Researcher: A leucine in a loop of the target, just before a proline, offers a binder both its backbone and its side chain. The target is a thioredoxin-like fold domain-containing protein from the PVC group.

Its sequence is: MRKIQVLGAGCSKCRTLAANAEQAVTDAGVEGEVVKVQEIADILAFDGVRALPALAVDGEVKACGRVLSPDEIRKLIG

The starting design, an 88-residue minibinder, is: DNNGPVIVLQIKVKSDDAAPELFKKLEEQKKELEILRVILLEGESGLLVVFKIKDQKKRDEEAKAHIDELIKRFPEFGIELISTTFVN

Predicted starting complex, target first:
């Protein structure tokens, strides 16, 4: 089961990225869980976060400072 | 790598375009300003700026000194402090 972490302190772009991640998991038909990481302490625990919102897969940051489309996210998890 | 306690300042600047400019300046001056990390808040006209807490009993004074220094050094960005978070 893949864990997709959406990092952000509750902004609208963070919510959109989370929705796109949920869609990507649904569209791919893979077992996956979207986890929202909103606490600053938890966000800082990820290496390589230079901008928010950010997306990580299984603890590895894959993108920062963009709202990835569902298709882009599917390519990262798939 | 710094696992010690930190101050996280959330600041807002005058425009979305100004935030990436300030991000670059802070990255260039990290050592001088004792900044551990800078994180751009896309679409928020803001940044997170992370500093080490040197003395837990004086962390509020340290946070104030850091924000005052940022405002003094970069007056053109219209820096406003939005929040202060202490992470142990």
């Amino acid at each position: 089961m893949r864990k997709i972490q959406v990092l952000g302190a509750g902004c609208s772009k963070c919510r959109t990225l989370a929705a796109n991640a949920e869609q990507a998991v649904t569209d791919a038909g893979v077992e996956g869980e979207v986890v929202k990481v909103q606490e600053i302490a938890d966000i800082l625990a990820f290496d390589g976060v230079r901008a928010l919102p950010a997306l990580a897969v299984d603890g590895e940051v894959k993108a920062c400072g963009r709202v990835l489309s569902p298709d882009e996210i599917r390519k990262l998890i798939g | 790598d710094n696992n010690g306690p930190v101050i996280v300042l959330q600041i807002k600047v005058k425009s979305d375009d100004a935030a990436p400019e300030l991000f670059k300046k802070l990255e260039e001056q990290k050592k001088e300003l004792e900044i551990l990390r800078v994180i751009l808040l896309e679409g928020e006209s803001g940044l997170l700026v992370v500093f080490k807490i040197k003395d837990q009993k004086k962390r509020d004074e340290e946070a104030k000194a850091h924000i005052d220094e940022l405002i003094k050094r970069f007056p053109e960005f219209g820096i406003e402090l939005i929040s202060t978070t202490f992470v142990n």

Modeller: That leucine is L52, and the binder's second strand runs alongside it. Every structure here, and every gain, loss or neutral effect, is a computational estimate rather than a measurement. Each mutation goes into the working design, which changes only when the prediction improves.

Researcher: Binder loop residue E42 makes a backbone hydrogen bond with target L52 and rests against G65. What does E to D at position 42 do to affinity?

Modeller: It reduces predicted affinity. D42 forms a salt bridge with target K13 and touches P53, while binder V50 meets target L44. Both original contacts vanish, which probably outweighs those gains.

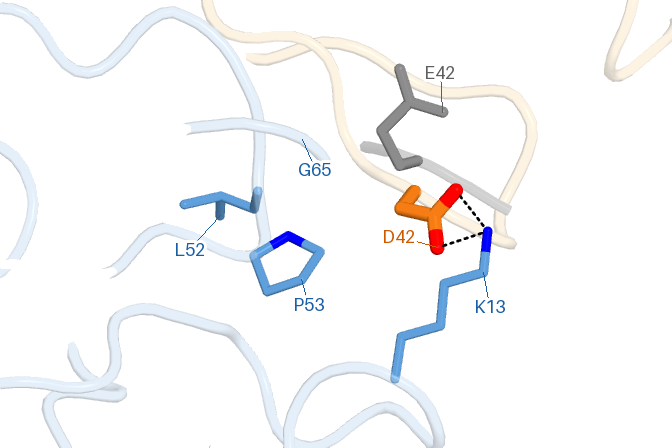
E to D at position 42, with the old side chain gray, the new one orange, and target K13, L52, P53 and G65 blue. These views use one predicted model apiece and draw its polar contacts as dashes; only those that persist from model to model count as bonds in the text.

Researcher: V87, on the binder's fourth strand, touches target A41. How does V to K at position 87 alter recognition?

Modeller: Predicted recognition worsens. Lysine still reaches A41, but its charge may suit this nonpolar helical patch poorly.

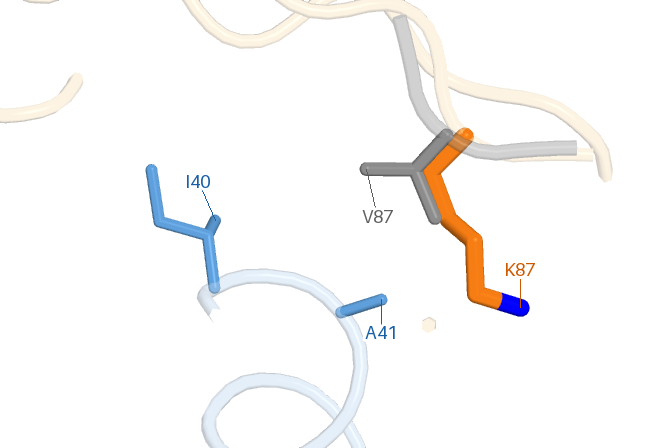
V to K at position 87, beside target I40 and A41.

Researcher: Binder loop residue G43 grazes target K13. Would G to S at position 43 leave binding unaffected?

Modeller: No, binding is expected to drop. Serine finds no stable contact. Binder E42 trades target G65 for C11, and binder L41 loses target L52, so glycine's flexibility may help seat its neighbours.

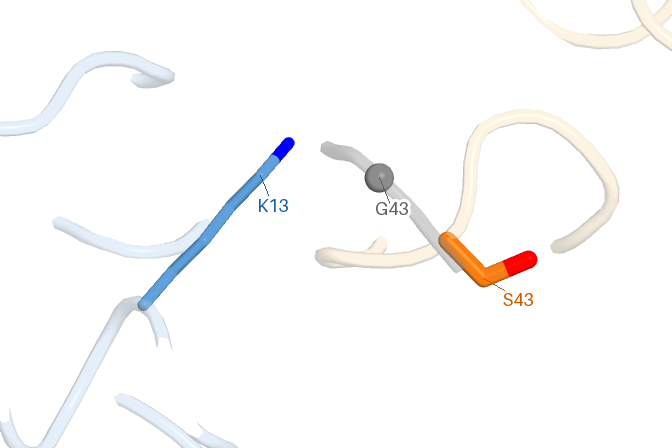
G to S at position 43, near target K13.

Researcher: L40, on the binder's second strand, makes backbone hydrogen bonds with target R50 and L52 and lies against A51. Does L to M at position 40 lose or gain affinity?

Modeller: It loses predicted affinity. Methionine keeps the same contacts, so they don't explain the loss.

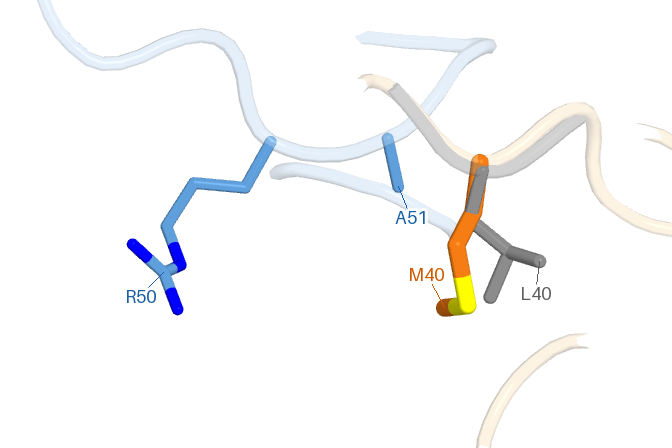
L to M at position 40, beside target R50 and A51.

Researcher: The next binder residue, L41, leans on target L52. Is L to G at position 41 favourable?

Modeller: No, it is modelled as unfavourable. Glycine hardly reaches L52, and binder E42 loses its L52 hydrogen bond and G65 contact, touching target K13 instead. Contact between the leucines probably steadies this stretch.

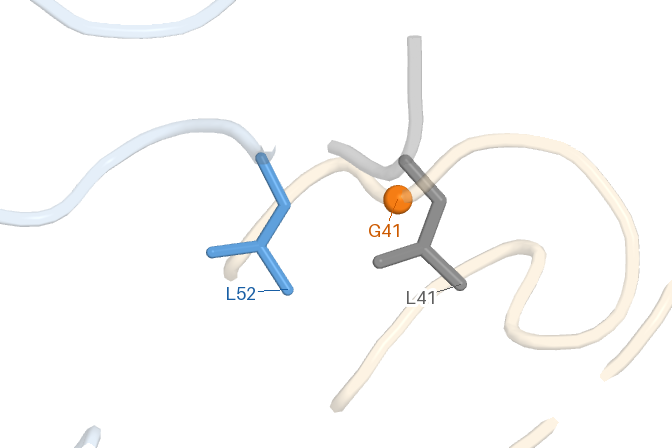
L to G at position 41, beside target L52.

Researcher: Back at binder E42, against target L52 and G65, what does E to G at position 42 do to affinity?

Modeller: It lowers computed affinity. The backbone hydrogen bond survives but the G65 contact goes, suggesting that a side chain is useful here.

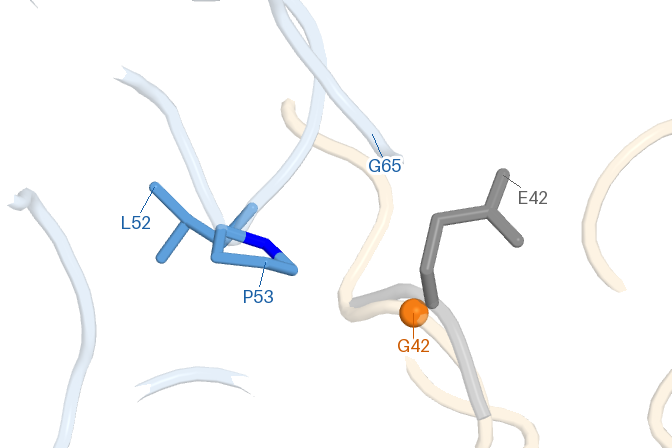
E to G at position 42, near target L52, P53 and G65.

Researcher: From those same L52 and G65 contacts, how does E to K at position 42 alter recognition?

Modeller: Predicted recognition is about the same, so E42 stays. Lysine keeps both contacts and also nestles against L52. Since reversing the charge is tolerated, packing seems to matter more than the charge's sign.

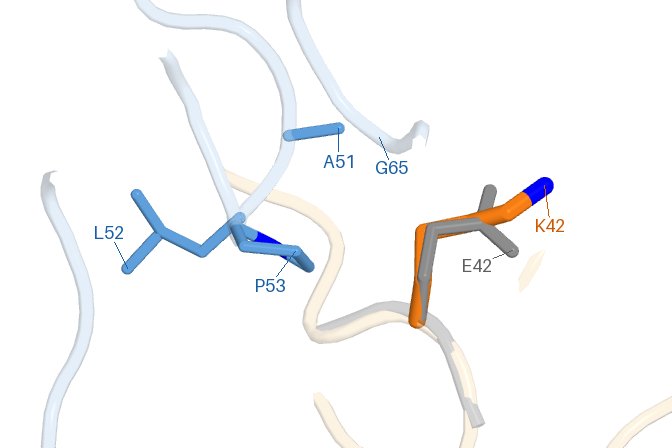
E to K at position 42, near target A51, L52, P53 and G65.

Researcher: With binder V87 resting on target A41, would V to I at position 87 leave binding unaffected?

Modeller: Yes, essentially, in the prediction, so valine stays. Isoleucine touches target I40 as well as A41, and binder V50 meets target L44. Either branched nonpolar residue apparently suffices.

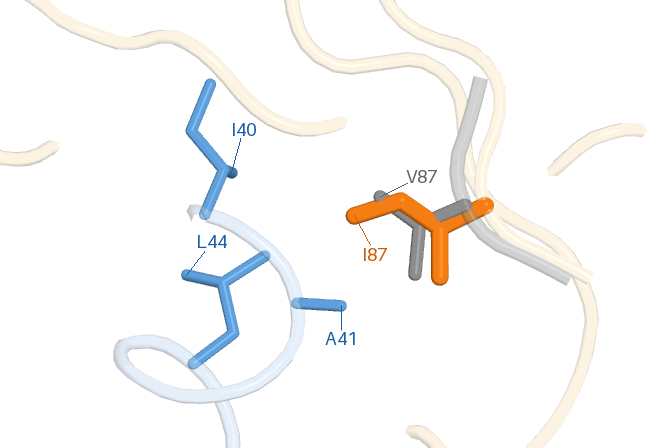
V to I at position 87, near target I40, A41 and L44.

Researcher: I39, on the binder's second strand, sits among target V49, R50, A51 and L52. Does I to E at position 39 lose or gain affinity?

Modeller: It loses a great deal of predicted affinity. No reliable bound arrangement emerges, so the new contacts are unknown. Burying a charge among largely nonpolar groups is the likely cost.

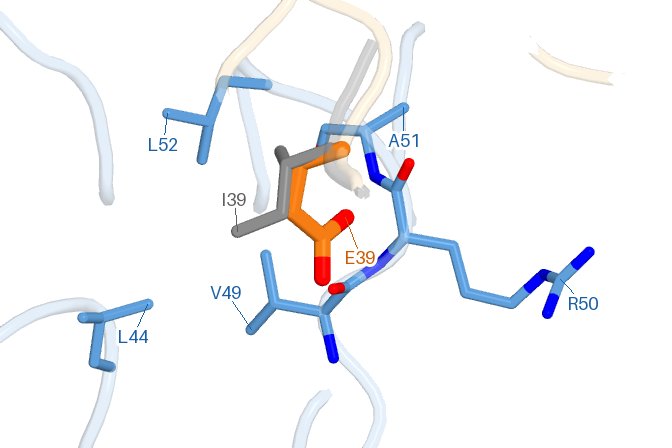
I to E at position 39, overlaid on the earlier design's pose, with target L44, V49, R50, A51 and L52.

Researcher: Where binder L41 meets target L52, is L to D at position 41 favourable?

Modeller: No, it is predicted to be strongly unfavourable. Aspartate only brushes L52, although binder E42 now presses against that leucine. Like glycine, aspartate gives up nonpolar contact, and its charge may explain the larger loss.

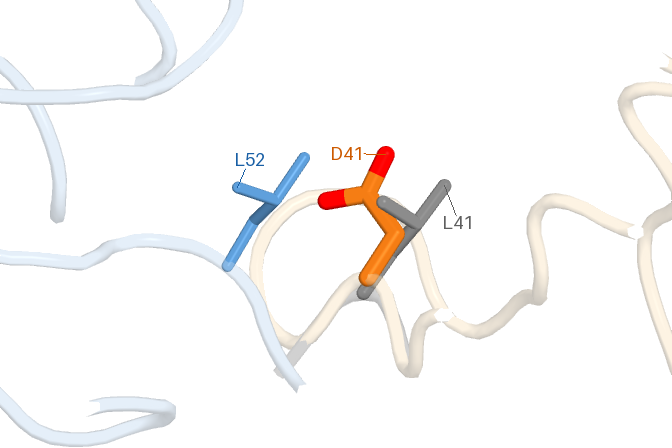
L to D at position 41, beside target L52.

Researcher: Binder I39 contacts target V49 through L52. What does I to F at position 39 do to affinity?

Modeller: It sharply reduces predicted affinity. The ring keeps target V49 and L52 and reaches I43 and L44, but loses R50 and A51. Shape seems to matter here as well as hydrophobicity.

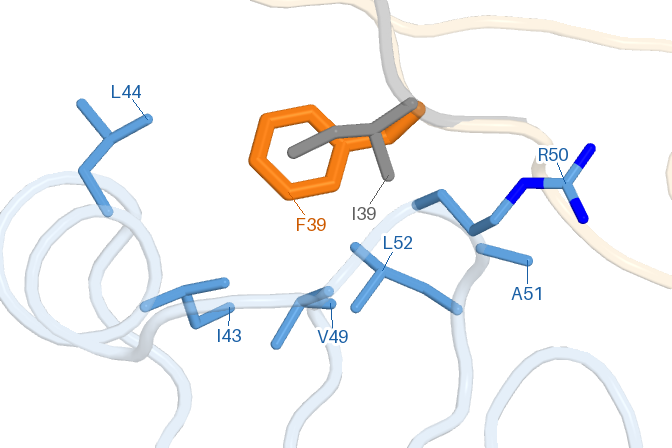
I to F at position 39, among target I43, L44, V49, R50, A51 and L52.

Researcher: Binder E42 still meets target L52 and G65. How does E to V at position 42 alter recognition?

Modeller: Predicted recognition improves, and V42 enters the working design. It keeps the hydrogen bond and G65 contact while adding packing against target K13 and L52. A compact, uncharged, branched side chain may fill this spot well and favour an extended backbone.

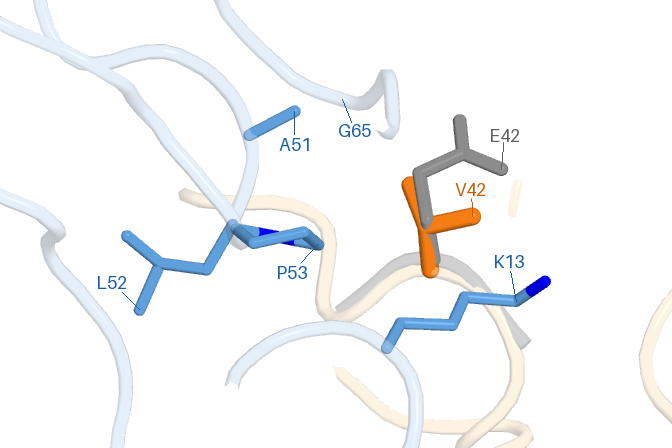
E to V at position 42, near target K13, A51, L52, P53 and G65.

Researcher: F23, in the binder's first helix, now only skims target R50. Would F to Y at position 23 leave binding unaffected?

Modeller: Yes, modelled binding is essentially unaffected, and F23 stays. Tyrosine is just as marginal against R50, so its hydroxyl apparently adds little.

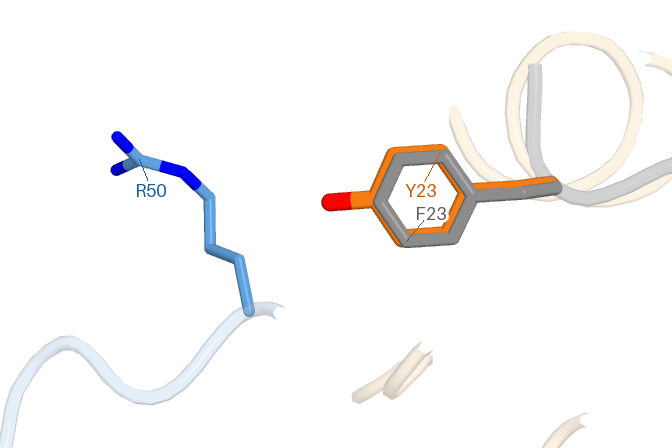
F to Y at position 23, near target R50.

Researcher: F86, on the binder's fourth strand, has no stable target contact. Does F to Y at position 86 lose or gain affinity?

Modeller: Neither, by the prediction, so F86 remains. Binder T85 regains a contact with target I40, but tyrosine itself finds no lasting partner, which probably explains the indifference.

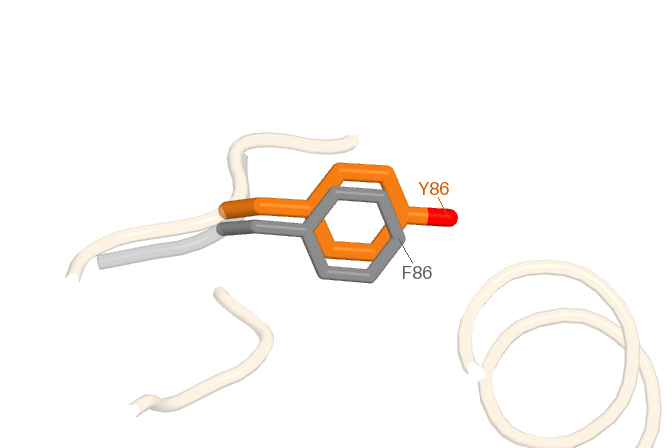
F to Y at position 86, with no target residue close enough to draw.

Researcher: K30, in the binder's first helix, also lacks a lasting target contact. Is K to A at position 30 favourable?

Modeller: It is computed as neutral and isn't kept. Alanine stays off the target too. A salt bridge appears between binder E27 and target R50, without evident benefit.

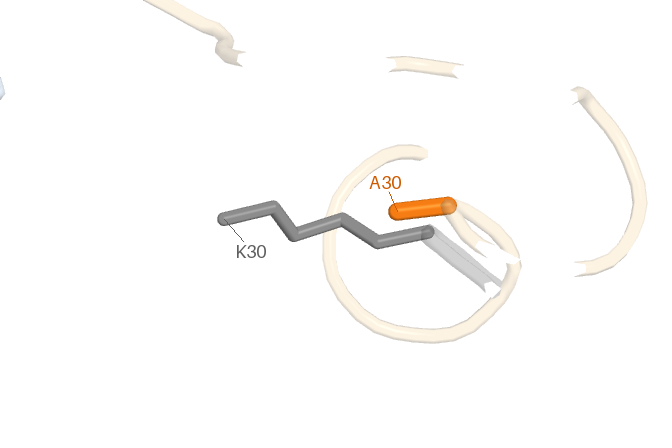
K to A at position 30, with no target residue in drawing range.

Researcher: Binder loop residue S45 has no regular partner on the target. What does S to A at position 45 do to affinity?

Modeller: It leaves predicted affinity about the same, so serine stays. Alanine finds no partner either, suggesting that the hydroxyl is dispensable.

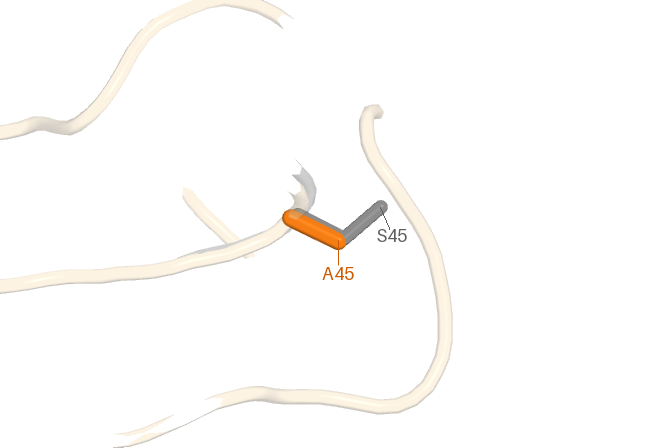
S to A at position 45, with no target residue near enough to show.

Researcher: D1, at the binder's amino terminus, lies near target D47, which is also negative. How does D to S at position 1 alter recognition?

Modeller: Predicted recognition improves, and S1 joins V42 in the working design. Serine makes no persistent target contact, so the gain plausibly comes from removing repulsion.

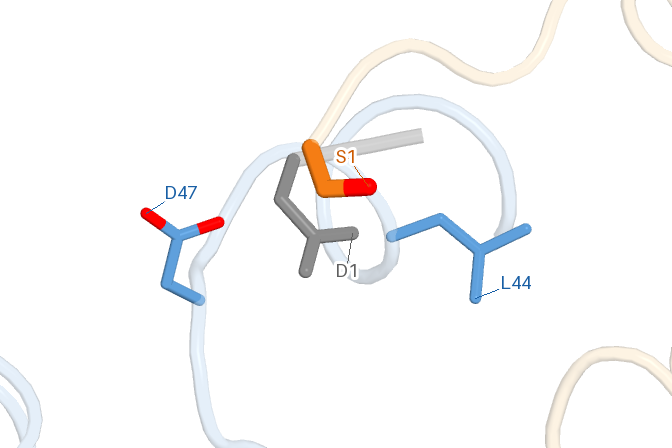
D to S at position 1, near target L44 and D47.

Researcher: Binder L40 still pairs with the backbone of target R50 and L52 and touches A51. Would L to F at position 40 leave binding unaffected?

Modeller: No, binding is expected to drop, so leucine stays. As with methionine, the contacts are unchanged and offer no explanation.

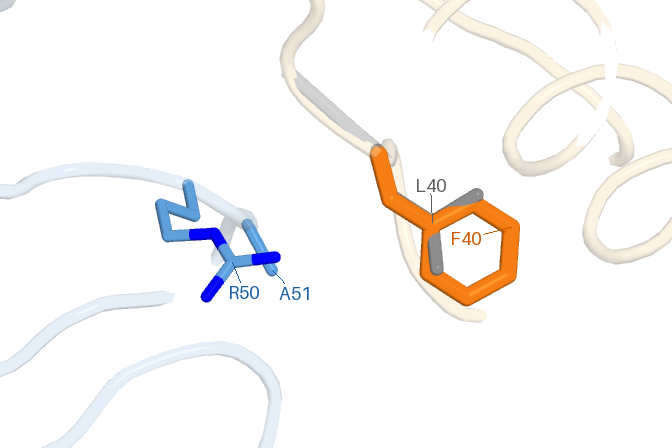
L to F at position 40, beside target R50 and A51.

Researcher: Which design comes out best overall?

Modeller: The one carrying E to V at position 42 and D to S at position 1. It is predicted to bind better than the starting design, with a confidently modelled interface.

Its sequence is: SNNGPVIVLQIKVKSDDAAPELFKKLEEQKKELEILRVILLVGESGLLVVFKIKDQKKRDEEAKAHIDELIKRFPEFGIELISTTFVN

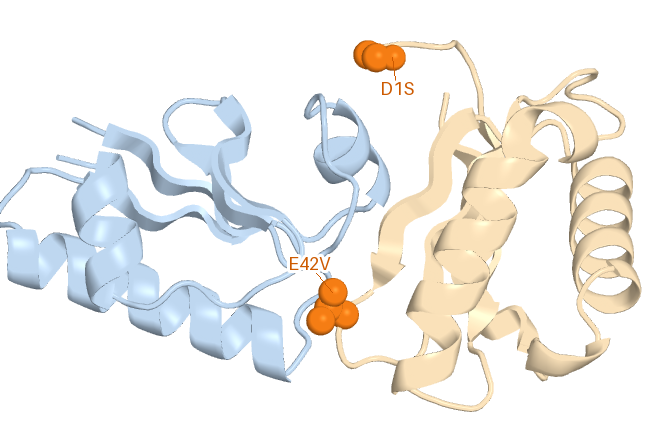
The final complex, with the target pale blue, the binder pale orange, and the changed side chains S1 and V42 as orange spheres.

Researcher: What does this target want from a binder?

Modeller: The predictions favour a strand paired with the target's loop, with backbone hydrogen bonds from binder position 40 to target R50 and L52, and from position 42 to L52. Along it they prefer branched nonpolar side chains: isoleucine at 39, leucine at 40 and 41, and valine at 42 against target K13 and G65. Glycine is preferred to serine at 43, and valine or isoleucine suits position 87, over target A41.

Binder R37 also hydrogen bonds to the backbone of target L44 and V49, while binder V8 and E44 touch target I40 and C11 respectively, though no mutation tests those three positions.

The predictions argue against acidic residues at binder positions 39 and 41, aromatic bulk at 39 or 40, methionine at 40, glycine at 41 or 42, aspartate at 42, lysine at 87, and a negative charge near target D47.